User: How does this starting minibinder sit on its target, the tail terminator from Leucobacter komagatae?

Target: MSIRAQLGADLEAALPERKFRVVPHLGAVDRLAKPLVQLEQGTVSPSPGASGLRNVGVRVHVVTHLDGITEAAEDAVDALVLEVLDALESLRYLIVGTATKEVWGDTHLSYVIETDTLTRKVQP

Starting design: HSKGKLSKAEQAAIDKRLDELKEIYRLGAIKKLKHKQIYEAKGPNASKEDLRNLQQGEKNMLKAGATYDKFDKEAEALN

Structure prediction before any mutation:
């Protein structure tokens, strides 16, 4: 199972039931009935100070169903992102980084959350 | 240096210790990241405690990483 598939399953289990749709890959986003969490294959980099480990980065996209640019919509988006952050932080294999506001597909208010996992290097 | 085969029980104990060290590394990295963000957001208002927490996170992370690497290399040499 890929790290994206494992993270997607664990994240879906940690989030409030039926509130979020979790998809372990990027895809086109049309009309949303509820918030969407998509997982982007990210980077593989050395772990600082640990030559036997690698950081495997996955970008977590929180794409909201909210259309308008109002104070209430902004507050609702921020609350949804905090729920996703809490769920991600509950996963004991994950290092959760910065959440940055973005606009997905020119229309959807969204956040991107940087995450890292630690993996052992394959021994020869 | 020695080359040998580890028993199933010995390999399991090594894997458990490596996993423990990886968790200690992770917690240090989280502490470093959290306090780096706090320290940078405060700018000139950052306290000495904010800096100490950042430095402690990094120290914990680097120590666990070095210990992980040493144990991993020693275990590899036994295999």
């Amino acid at each position: 199972m890929s790290i994206r598939a494992q993270l997607g399953a664990d994240l879906e289990a940690a989030l409030p039931e039926r509130k979020f749709r979790v998809v372990p890959h990027l895809g086109a986003v049309d009309r949303l009935a509820k918030p969407l969490v998509q997982l982007e294959q990210g980077t593989v980099s050395p772990s600082p100070g640990a030559s036997g480990l690698r950081n495997v980065g996955v970008r977590v996209h929180v794409v909201t169903h909210l259309d308008g640019i109002t104070e209430a919509a902004e507050d609702a988006v921020d609350a949804l992102v905090l729920e996703v952050l809490d769920a991600l932080e509950s996963l004991r294999y994950l290092i959760v980084g910065t959440a940055t506001k973005e606009v997905w597909g020119d229309t959807h208010l969204s956040y991107v959350i940087e995450t890292d996992t630690l993996t052992r290097k394959v021994q020869p | 240096h020695s080359k040998g085969k580890l028993s199933k029980a010995e390999q399991a104990a090594i894997d458990k210790r490596l996993d423990e060290l990886k968790e200690i590394y992770r917690l240090g990295a989280i502490k470093k990241l959290k306090h780096k963000q706090i320290y940078e957001a405060k700018g000139p208002n950052a306290s000495k405690e904010d800096l100490r927490n950042l430095q402690q996170g990094e120290k914990n992370m680097l120590k666990a990483g070095a210990t992980y690497d040493k144990f991993d290399k020693e275990a590899e040499a036994l295999n």

Expert: It uses two helices. On the first, Asp15 and Glu23 form salt bridges with the target's Arg120 and Arg92, Lys22 rests on target Leu53 and Leu118, and Gln37 hydrogen-bonds to target Thr98. Binder Tyr25 and Arg26 reach the target's backbone, at Pro48 and around Leu94 respectively. On the second helix, Tyr68 and Asp69 meet the target's Ala50–Leu53 stretch. All structures and outcomes here are computed predictions, not laboratory measurements.

User: What does Ile30→Gln/Glu76→Gln do to the binder?

Expert: It is predicted to boost binding greatly and becomes the current lead. Ile30 only grazes target Leu94 and Ile95, whereas Gln30 lies against Val96 and hydrogen-bonds to its backbone. Position 76 stays marginal, and binder Asp72 loses its hydrogen bond to target Gln123. An amide suits exposed strand backbone, making Gln30 the likelier cause, though this step cannot separate the substitutions.

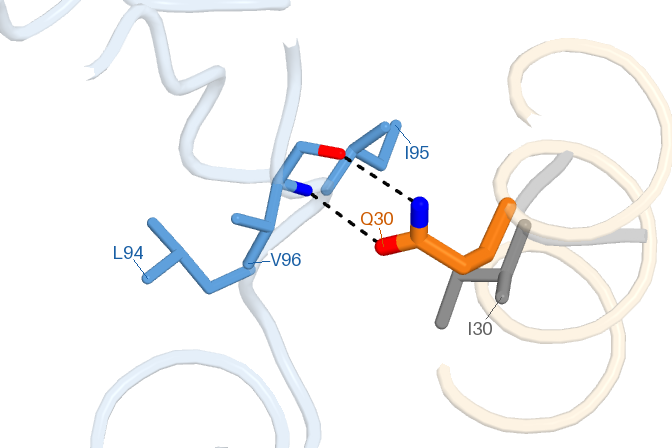
Ile30→Gln beside target Leu94, Ile95 and Val96, with the old side chain gray, the new one orange and target residues blue. In every panel, a dashed line is a polar contact in that particular model; a bond that most other predictions lack is treated as absent in the text.

User: What about Tyr25→Val/Gly65→Ala?

Expert: Predicted binding is much weaker, with no reliable placement of the binder. In the lead, Tyr25 covers target Ser47, Pro48, Ala50 and Leu118, while Gly65 skims Gly49 and Ala50. Valine may be too short, or alanine may crowd the loop.

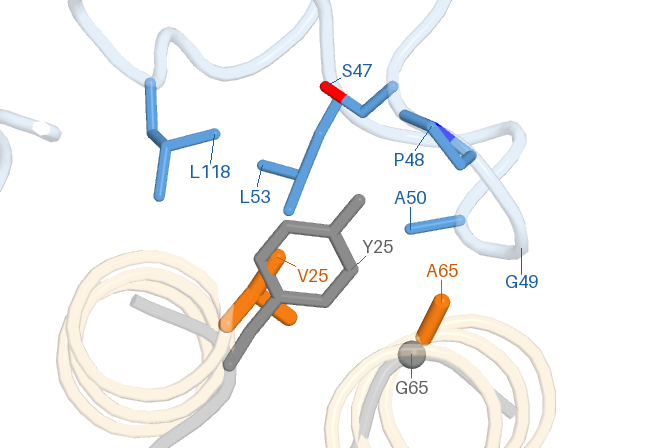
Tyr25→Val/Gly65→Ala laid onto the lead's pose, near target Pro48, Gly49, Ala50 and Leu118.

User: And Arg26→Glu?

Expert: This is predicted to destabilize the complex severely. Arg26 hydrogen-bonds to the backbone of target Leu91, Arg92 and Leu94. Glu26 keeps only packing against Tyr93 and Leu118, and the binder shifts. Arginine can donate hydrogen bonds to backbone carbonyls and glutamate cannot, which probably explains the loss.

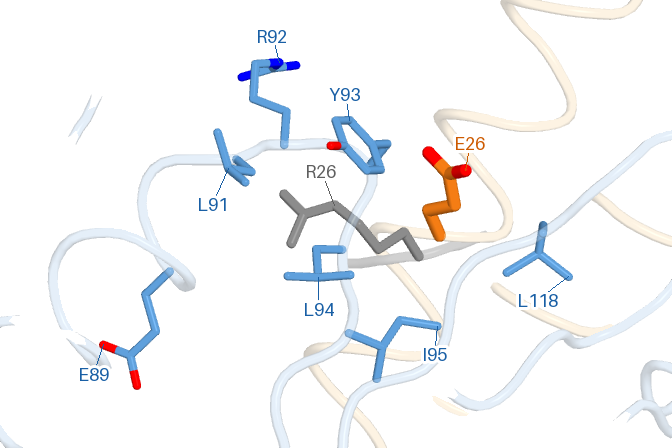
Arg26→Glu with target Leu91, Arg92, Tyr93, Leu94 and Leu118.

User: How does Asp15→Ile/Lys22→Glu fare?

Expert: Predicted binding is reduced. Ile15 gives up the salt bridge to target Arg120 and finds no lasting partner. Glu22 still touches target Leu118 but loses Leu53 and the hydrogen bond to Leu118's backbone. Binder Glu22 and Asp19 both pair with Arg120 instead, which apparently does not compensate.

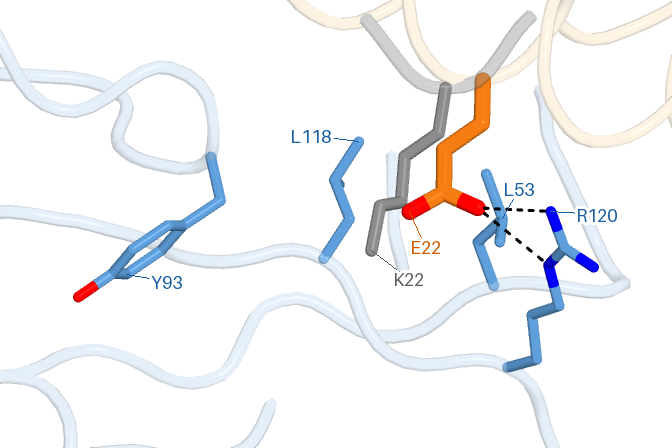
Lys22→Glu with target Leu53, Tyr93, Leu118 and Arg120.

User: What happens with Asp69→His?

Expert: It is predicted to be highly deleterious, and the binder has no dependable pose. Asp69, on the second helix, hydrogen-bonds to the side chain of target Ser51 and the backbone of Ser51 and Gly52. A compact carboxylate suits a loop presenting hydroxyl and NH groups, and the bulkier ring presumably cannot match that fit.

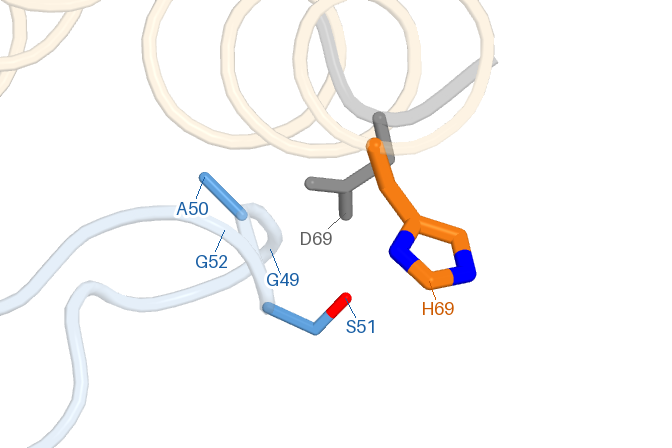
Asp69→His laid onto the lead's pose, beside target Ala50, Ser51 and Gly52.

User: What does Glu23→Asp/Gln30→Phe give?

Expert: It is predicted to diminish binding sharply, leaving the pose uncertain. Aspartate has less reach toward target Arg92, Glu23's salt-bridge partner, and phenylalanine cannot make Gln30's hydrogen bond to target Val96. Either could be responsible.

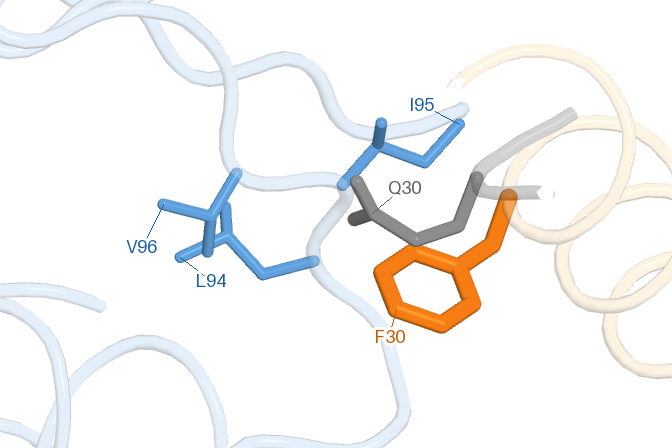
Gln30→Phe beside target Leu94, Ile95 and Val96.

User: And Gln30→Glu/Asp69→Ser?

Expert: Predicted binding is far weaker, with no trustworthy pose. Glutamate has Gln30's shape but lacks the amide NH that likely bonds to target Val96. Serine lacks the charge and reach that Asp69 brings to target Ser51 and Gly52. The harm cannot be assigned to just one.

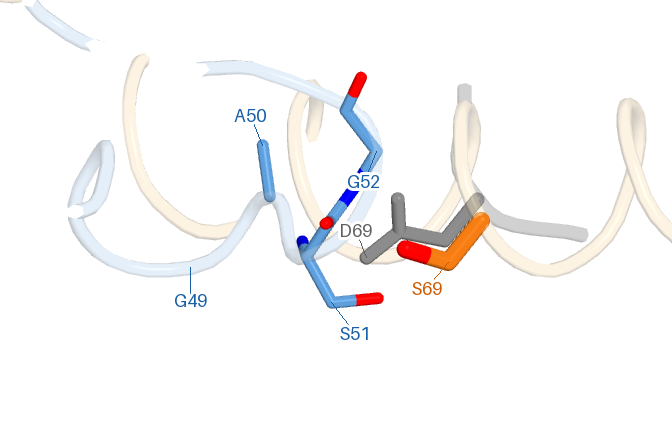
Asp69→Ser laid onto the lead's pose, near target Ala50, Ser51 and Gly52.

User: What about Ala66→Arg?

Expert: Predicted binding is essentially unchanged, so the lead stays. Both side chains merely brush target Gly49 from the second helix, suggesting that arginine's length and charge find no partner there.

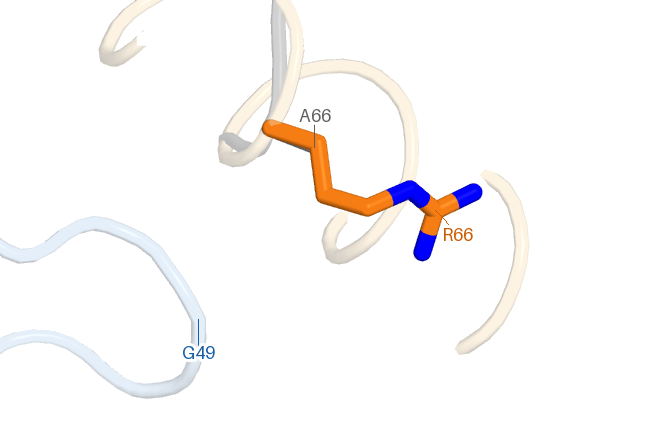
Ala66→Arg near target Gly49.

User: How does Gln30→Ala compare?

Expert: It is predicted to destabilize the complex. Ala30 only grazes target Ile95, losing both the packing and the hydrogen bond at Val96. Because the substitution comes alone, it shows that glutamine contributes to the lead's predicted binding.

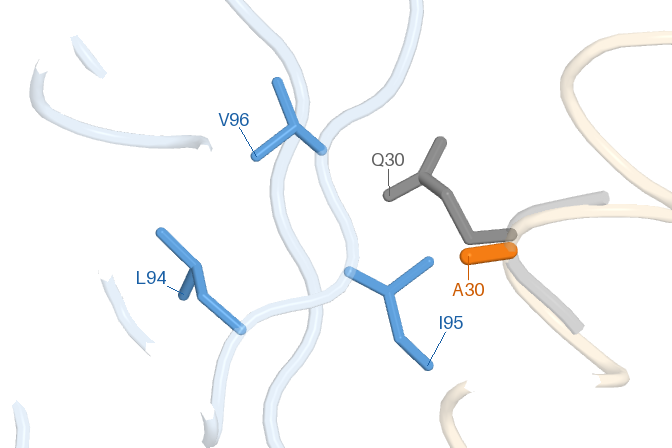
Gln30→Ala beside target Leu94, Ile95 and Val96.

User: What does Lys22→Val do?

Expert: Predicted binding is improved, and this becomes the current lead. Val22 keeps the contacts with target Leu53 and Leu118, though it drops lysine's hydrogen bond to the Leu118 backbone. A compact nonpolar group plausibly suits these leucines better than a charged one, which also fits the earlier glutamate variant.

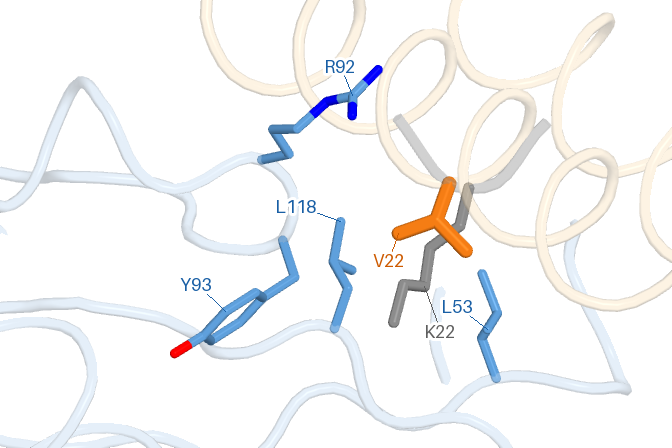
Lys22→Val with target Leu53, Arg92, Tyr93 and Leu118.

User: And Met61→Phe/Gly65→Pro?

Expert: The pair is predicted to be strongly deleterious, and no convincing pose emerges. Met61 and Gly65 only skim the target's Pro48–Ala50 loop, so lost contacts explain little. Proline may distort the second helix, or added bulk may crowd the loop.

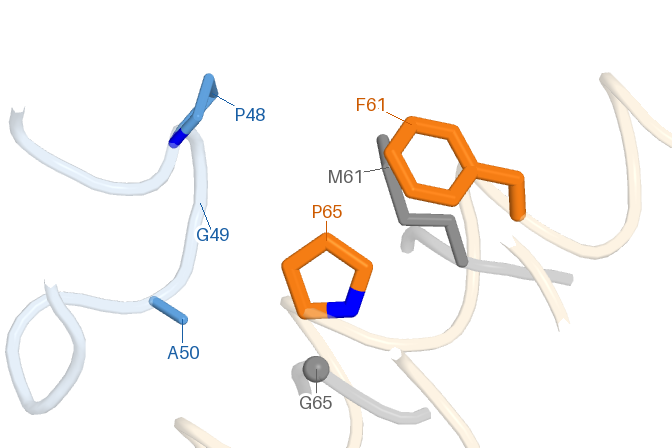
Met61→Phe/Gly65→Pro near target Pro48, Gly49 and Ala50.

User: What comes of Gln76→Arg?

Expert: It is predicted to be neutral and is not carried forward. Either residue rests against target Gln123, near the ends of both chains, and the added charge gains no new interaction.

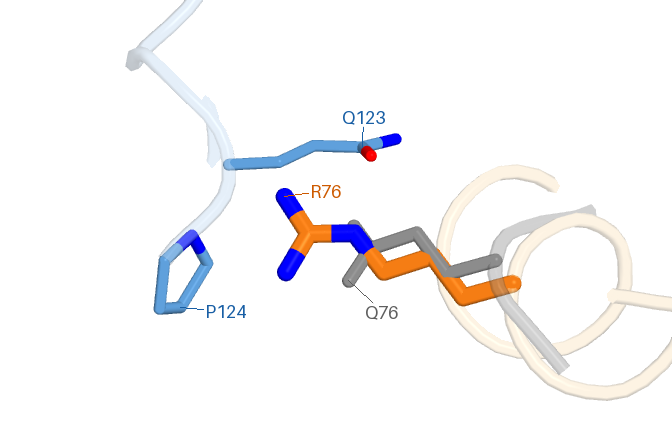
Gln76→Arg beside target Gln123 and Pro124.

User: What about Tyr25→Met/Asp72→Pro?

Expert: Predicted binding is weaker. Met25 touches target Ala50, Leu53 and Leu118 but loses tyrosine's packing and hydrogen bond at Pro48. Pro72 loses aspartate's faint contacts and may strain its helix. Binder Arg26 also lets go of target Leu91, so several causes are possible.

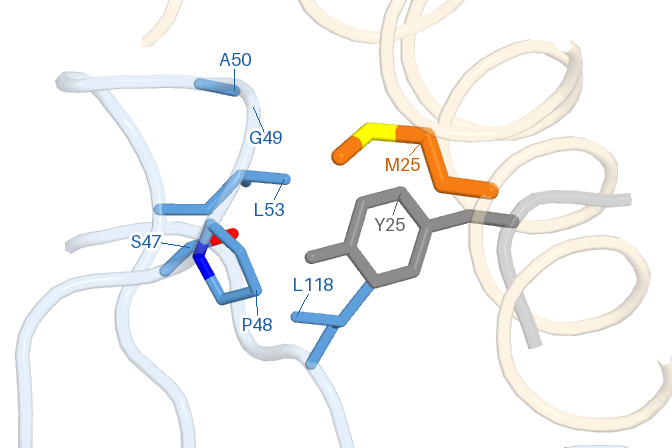
Tyr25→Met with target Pro48, Ala50, Leu53 and Leu118.

User: And Tyr25→Phe?

Expert: It is predicted to diminish binding. The ring lies against target Ser47, Ala50, Leu53 and Leu118, but the Pro48 contact and backbone hydrogen bond disappear. Only the hydroxyl is removed, so that bond probably matters. Valine and methionine cannot supply it either.

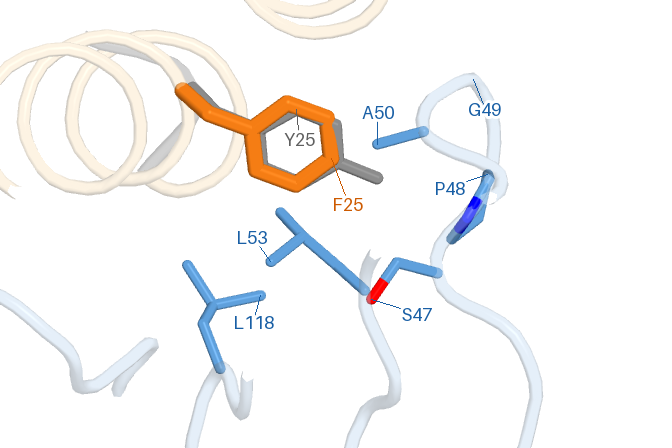
Tyr25→Phe with target Ser47, Pro48, Ala50, Leu53 and Leu118.

User: How does Leu18→Phe/Glu23→Tyr fare?

Expert: It is predicted to stabilize the complex and becomes the current lead. Phe18 rests on target Arg120 as leucine does, and Tyr23 lies against target Arg92 without glutamate's salt bridge. Binder Val22 loses target Leu53, and Arg26 its bond to Leu91. Aromatic rings can stack on arginines, which may outweigh these losses, but neither substitution is tested alone.

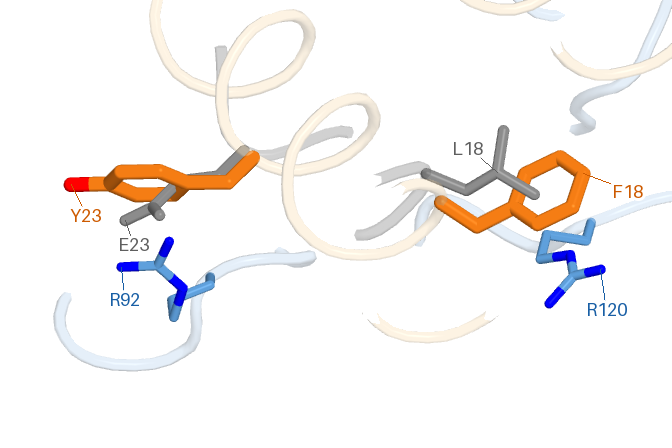
Leu18→Phe/Glu23→Tyr with target Arg92 and Arg120.

User: What does Phe18→Asp/Ala66→Leu do?

Expert: Predicted binding is greatly reduced. Binder Asp18 and Asp19 form salt bridges with target Arg120, while Asp15 loses its own and Arg26 loses a hydrogen bond to target Glu89. Residue 66 gains a backbone hydrogen bond with target Gly49. Losing the ring and clustering acids may be costly, though leucine could share the blame.

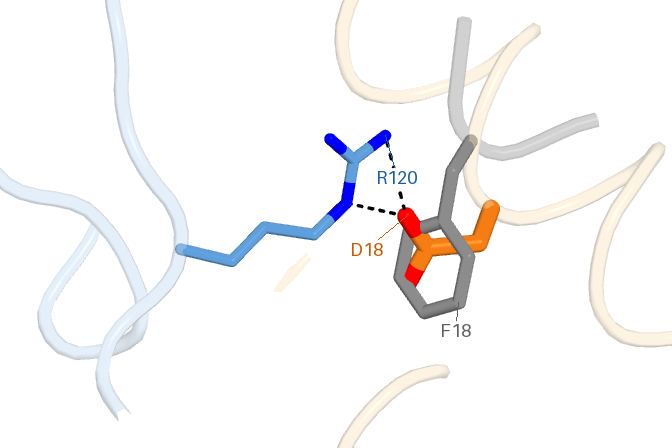
Phe18→Asp beside target Arg120.

User: And Tyr23→Pro/Asp69→Ser?

Expert: This is predicted to be deleterious. Pro23 loses contact with target Arg92 and may kink the first helix. Ser69 still hydrogen-bonds to target Ser51, but not to Gly52, and no longer packs against the loop. Both changes plausibly contribute.

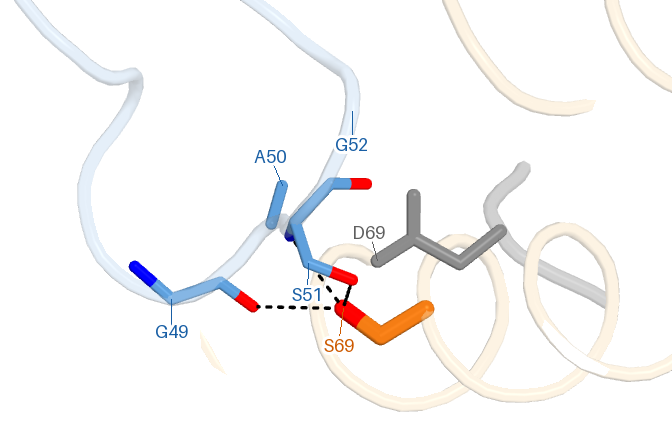
Asp69→Ser with target Ala50, Ser51 and Gly52.

User: Which design is best overall?

Expert: The one carrying Leu18→Phe/Lys22→Val/Glu23→Tyr/Ile30→Gln/Glu76→Gln. Its predicted binding is much stronger than the starting design's, and its interface is modelled with confidence.

Final design: HSKGKLSKAEQAAIDKRFDELVYIYRLGAQKKLKHKQIYEAKGPNASKEDLRNLQQGEKNMLKAGATYDKFDKEAQALN

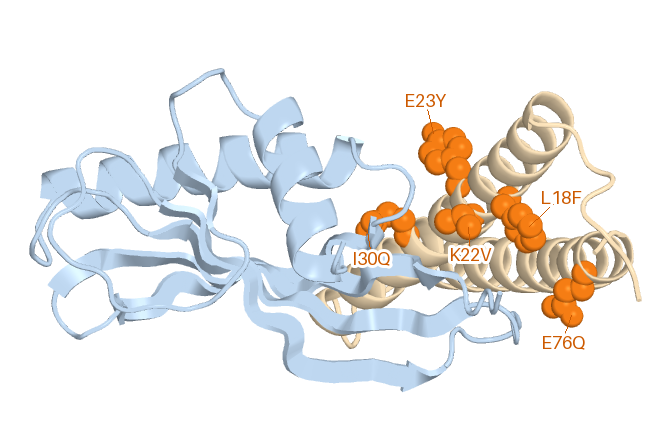
The whole final complex, with the target pale blue, the binder pale orange and side chains that differ from the start as orange spheres.

User: What does this target want from a binder?

Expert: The predictions favor side chains that hydrogen-bond to its exposed backbone. That means binder Tyr25 at target Pro48, Arg26 at target Glu89 and Leu94, Gln30 at target Val96, and Asp69 at target Ser51 and Gly52. Each has support from a single substitution.

They also favor a small nonpolar residue at binder position 22, against target Tyr93 and Leu118, and aromatic rings at 18 and 23, tested together, against the target's arginines. Binder Asp15, Gln37 and Tyr68 keep their contacts but are never tested alone. Positions 66 and 76 tolerate arginine without predicted gain.

The predictions disfavor removing those backbone bonds or adding acids around target Arg120, even when new salt bridges form. Helix prolines and replacements of binder Gly65 also look risky, although they appear only alongside other substitutions.